Side-chain changes in a minibinder against acylphosphatase

The target is acylphosphatase from Cupriavidus necator: MKKETWRLVAHGRVQGVGYRAACADAADDLELGGWVRNRLDGTVEVMAHGTVRQLEALQAWMEQGPPAAQVTLVEVGPGEGEFAGFEFRPTI

The starting binder has 67 residues: MSPAARARREFLRRLLEIAERFAEEARRTGMPPSEARRRFLEYFRRELRASPRELRTGPLIFRPKPD

Two binder helices lie against a mostly helical site on the target, where A26, L30, A57, A60 and W61 form a nonpolar patch bordered by the charged D25, D29, R53, E56 and E63. All structures and binding effects here are computed, and none is measured. We compare each mutant with the reference, the best design so far, beginning with the starting binder.

1. Binder L16 rests on target L30, R53, Q54 and A57, binder L41 on Q59 and A60, and binder L48 on Q64. Would you expect L16D+L41Y+L48T to keep, gain or lose binding? It is predicted to lose heavily. No reliable bound arrangement emerges. Burying a charge at position 16 is a plausible cause, though the three changes cannot be separated.

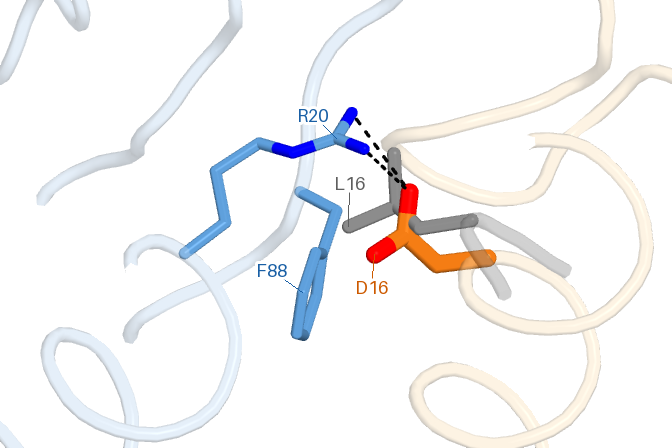
L16D near target R20 and F88, with the old binder laid onto the new pose, the old side chain gray, the new one orange and target residues blue. Here and below, any dashes link polar atoms that lie close in one sampled model; the text counts only contacts that most of the models share.

2. Binder L15 touches target A57. Is L15A a weaker or stronger partner? Much stronger, by prediction, and it becomes the reference. Alanine still touches A57, but the binder shifts: its R8 adds a salt bridge to target D25 and contact with A26, and its F11 reaches target A60. A smaller side chain probably lets the helix settle better.

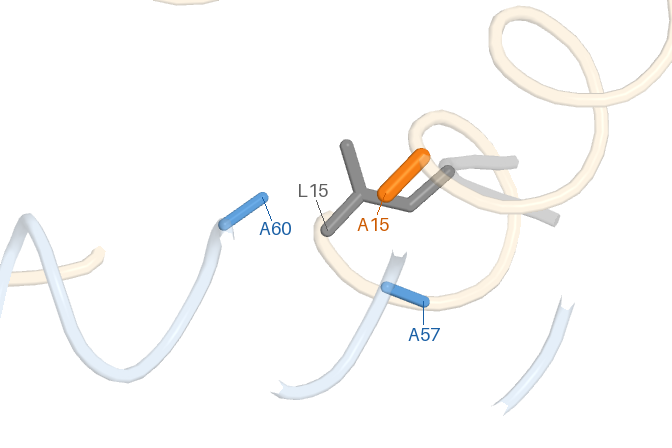
L15A beside target A57 and A60.

3. Binder A19 grazes target R53 and E56, binder L41 meets Q59 and A60, and binder P66 has no lasting contact. Does A19Q+L41N+P66Y improve recognition? No, predicted recognition worsens sharply. The binder has no dependable placement, so we can only suspect crowding at 19 or lost nonpolar contact at 41.

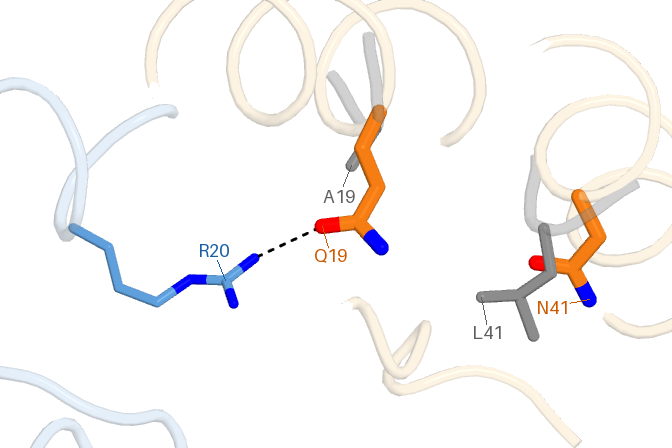
L41N and A19Q with target R20, the old binder laid onto the new pose.

4. Binder F11 lies against target A60, W61 and Q64, binder A23 touches target R53, and binder F62 has no steady partner. In what direction, if any, would F11M+A23W+F62K move binding? Far downward, in the model. The complex is too uncertain to read. Tryptophan may be too bulky at 23, but that change is not tested alone.

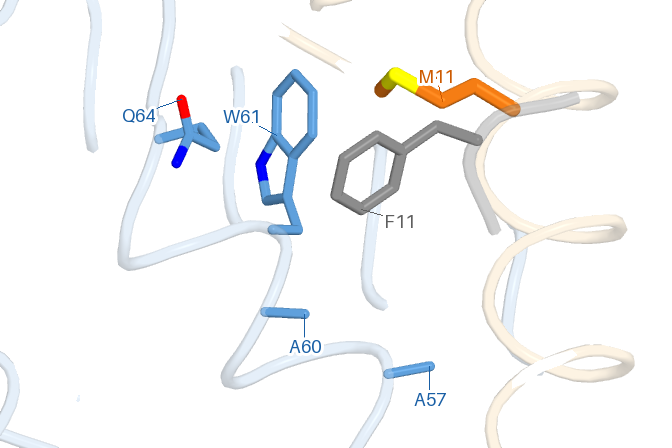
F11M among target A57, A60, W61 and Q64.

5. Binder E20 forms a salt bridge with target R53. Does E20D favour binding or disfavour it? The prediction disfavours it. Aspartate touches the arginine but loses the bridge, probably because it is one carbon shorter. The binder shifts and its F44 leaves target A60. New contacts from the binder's own R53 to target P67 and A69 apparently fail to compensate.

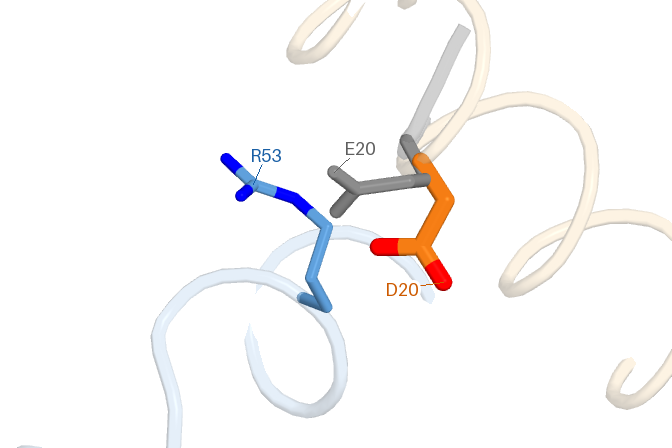
E20D beside target R53.

6. Binder L12 nestles among target A26, D29 and L30. Should L12Y keep, gain or lose binding? A large loss is expected. No trustworthy pose remains, and here a single change is responsible. The space probably suits leucine but cannot accommodate a longer aromatic side chain with a polar tip.

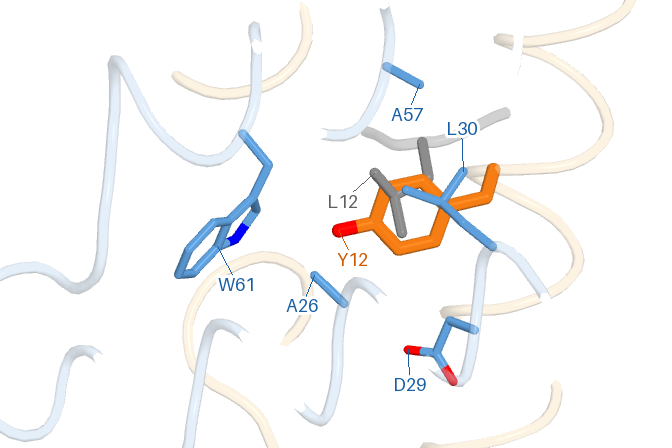
L12Y among target A26, D29, L30, A57 and W61.

7. Return to binder E20 and its salt bridge with target R53. Is E20R a weaker or stronger partner? Weaker, the calculation suggests. The new arginine still touches target R53, but two positive groups cannot form a salt bridge, and binder R8 also loses target W61. Together with E20D, this suggests that both charge and reach matter.

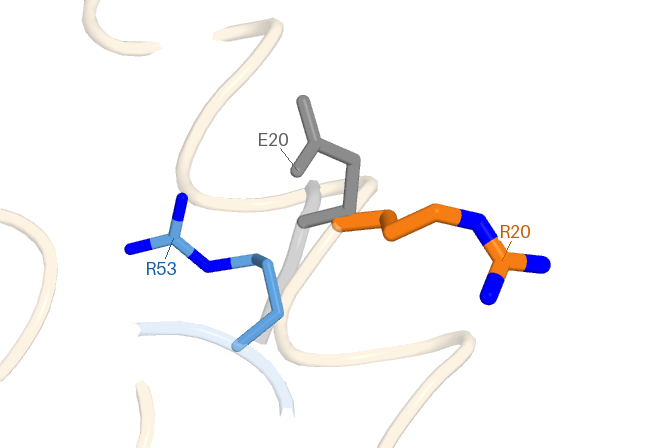
E20R beside target R53.

8. Binder A19 only brushes target R53 and E56. Does A19Q alone improve recognition? No, modelled recognition worsens. Glutamine presses against both residues and hydrogen bonds to E56, while the binder's tail gains contacts. However, binder L16 loses target Q54, and binder E20 packs less against target R53. The larger residue may disturb its neighbours.

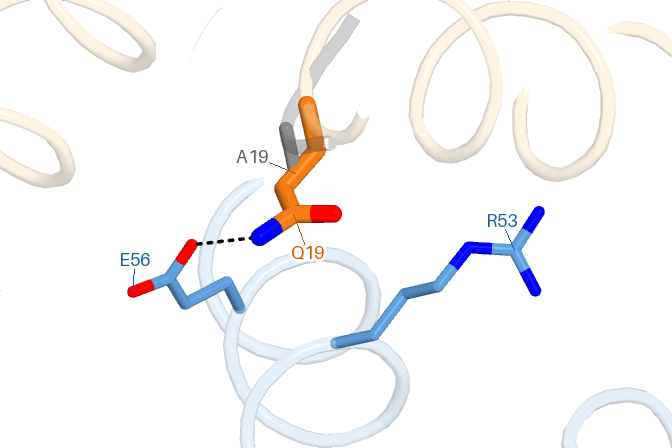
A19Q beside target R53 and E56.

9. Binder R8 bridges to target D25 and D29 and touches A26 and W61. Binder F11 covers target A60, W61 and Q64, while binder K65 has no lasting contact. Which way, if any, would R8V+F11M+K65S move binding? Slightly upward, by prediction, making this the reference. In a shifted pose, valine grazes target W61, methionine rests on it, and serine stays free. Both salt bridges from position 8 are gone, so the contacts do not explain the gain.

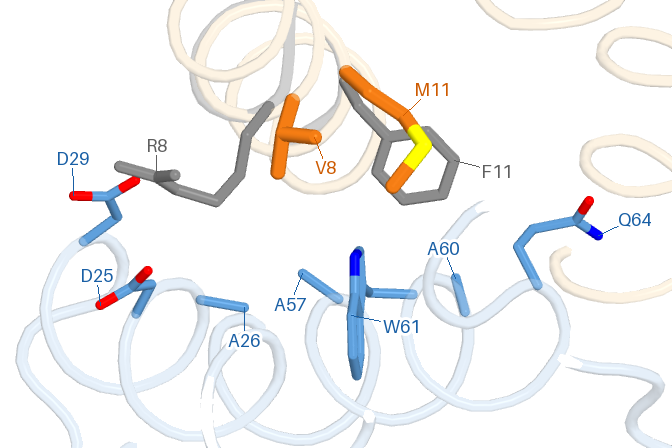
R8V and F11M with target D25, A26, D29, A57, A60, W61 and Q64.

10. Binder M11 now rests on target W61. Does M11F favour binding or disfavour it? It is computed to disfavour it. Phenylalanine regains target A60 and Q64, but the salt bridges from binder E20 to target R53 and binder R37 to target E56 disappear. The ring's value may depend on the residues around it.

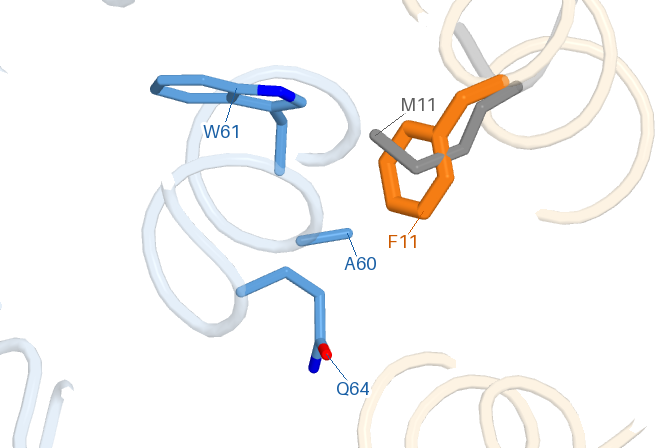
M11F beside target A60, W61 and Q64.

11. Binder M11 touches target W61, binder L16 meets target L30, R53, Q54 and A57, and binder R37 lies on target W6 and bridges to E56. Would M11F+L16V+R37V keep, gain or lose binding? A severe loss is predicted, with no convincing pose. Valine lacks leucine's reach and arginine's charge, and favours helices less than either, so several effects may combine.

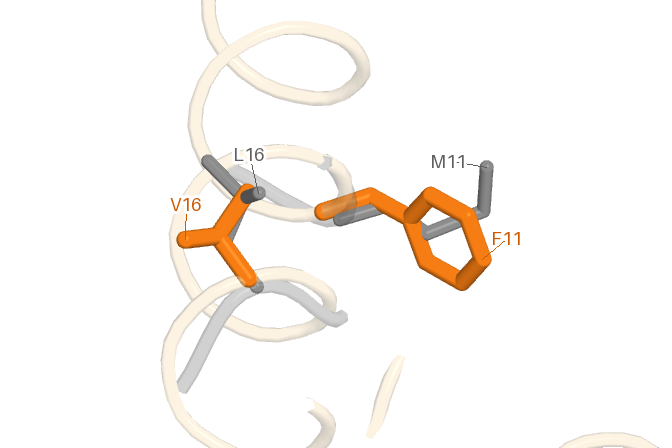
L16V and M11F, with the old binder laid onto the new pose.

12. Binder V8 and A23 lightly touch target W61 and R53, respectively, and binder F44 sits on target A60. Does V8R+A23E+F44I improve recognition? No, computed recognition is far worse. The placement is too uncertain to supply an explanation, though glutamate may fit poorly where alanine sat.

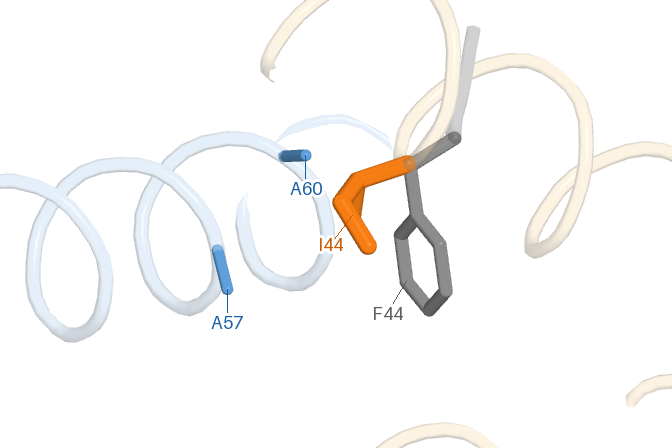
F44I near target A57 and A60, with the old binder laid onto the new pose.

13. Now take only binder F44, on target A60. In what direction, if any, would F44I move binding? Downward, the model says. Isoleucine keeps that contact, but the binder shifts, its F40 leaving target A60 and its L16 leaving Q54. These losses may outweigh new contacts from binder R9, M11 and A19.

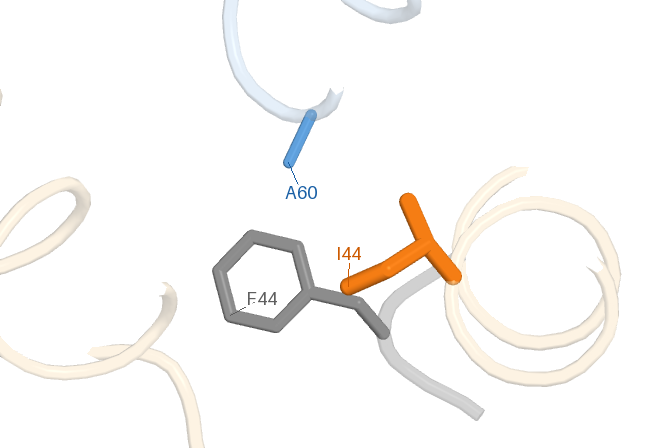
F44I beside target A60.

14. Binder V8 grazes target W61, binder M11 rests on it, and binder F44 touches target A60. Does V8R+M11F+F44I favour binding or disfavour it? The prediction slightly favours it, and this becomes the reference. Arginine again bridges to target D25 and D29, phenylalanine covers A60, W61 and Q64, and isoleucine holds A60. As the pose shifts, binder R9 and L12 regain packing against target D29, although binder R37 loses its salt bridge. M11F and F44I each hurt alone, so their effects may depend on each other or on binder R8.

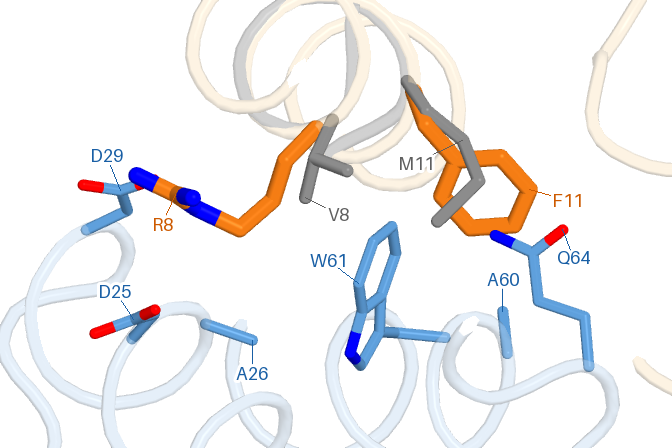
V8R and M11F with target D25, A26, D29, A60, W61 and Q64.

15. Binder P3 has no steady partner, binder A15 touches target A57, and binder L16 meets target L30, R53 and A57. Would you expect P3A+A15V+L16I to keep, gain or lose binding? It is predicted to keep about the same binding, so the reference stands. Valine adds target A60, isoleucine gives up target R53, and position 3 stays free. Gains and losses elsewhere seem to cancel.

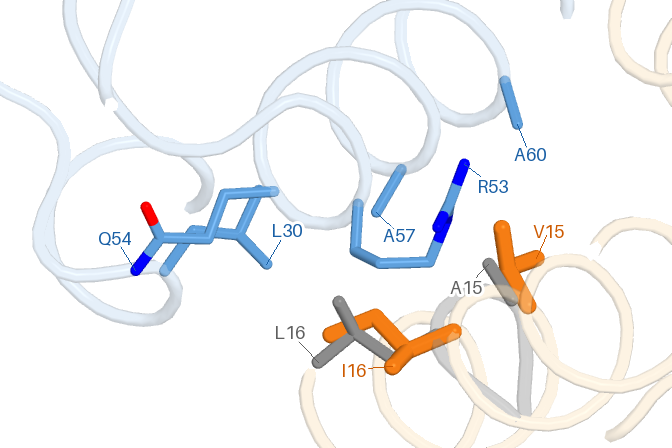
L16I and A15V with target L30, R53, Q54, A57 and A60.

The best design overall is mutant 14, which amounts to L15A+F44I+K65S and is predicted to bind far better than the start: MSPAARARREFLRRALEIAERFAEEARRTGMPPSEARRRFLEYIRRELRASPRELRTGPLIFRPSPD

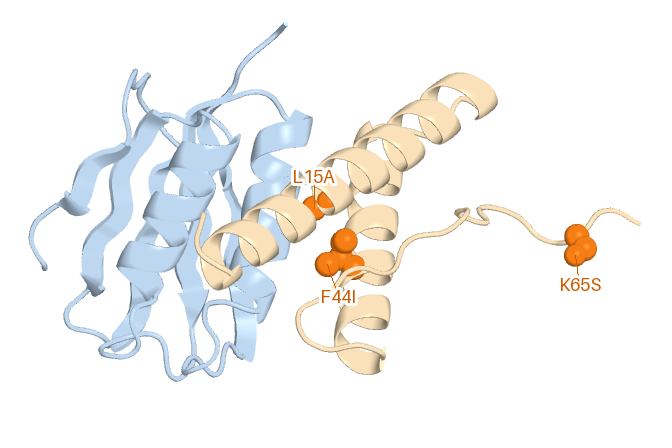
The final complex, with the target pale blue, the binder pale orange and side chains that differ from the start as orange spheres.

What, then, does this target want? The predictions favour a nonpolar face on the binder's first helix, with F11, L12 and L16 covering target A26, L30, A57, A60 and W61. They most clearly favour a small residue at binder position 15, opposite target A57: alanine far outperforms leucine, and valine is tolerated in one combination. On the second helix, binder F40 and I44 cover target A60, with L41 and L48 alongside. The choices at binder positions 11 and 44 seem to depend on context: methionine and phenylalanine, respectively, do better with V8, while the best design pairs phenylalanine and isoleucine with R8.

Around the rim, the favoured design sets binder R8 and R9 against the target's D25 and D29 pair, and binder R45 against target E63, though R8 is not indispensable. Glutamate is preferred at binder position 20, facing target R53, even though the final model lacks that salt bridge. The predictions advise against tyrosine at binder position 12, glutamine at 19, and aspartate or arginine at 20. A charge at 16 and a bulky or charged residue at 23 also look risky, but that evidence comes only from mutants with several changes.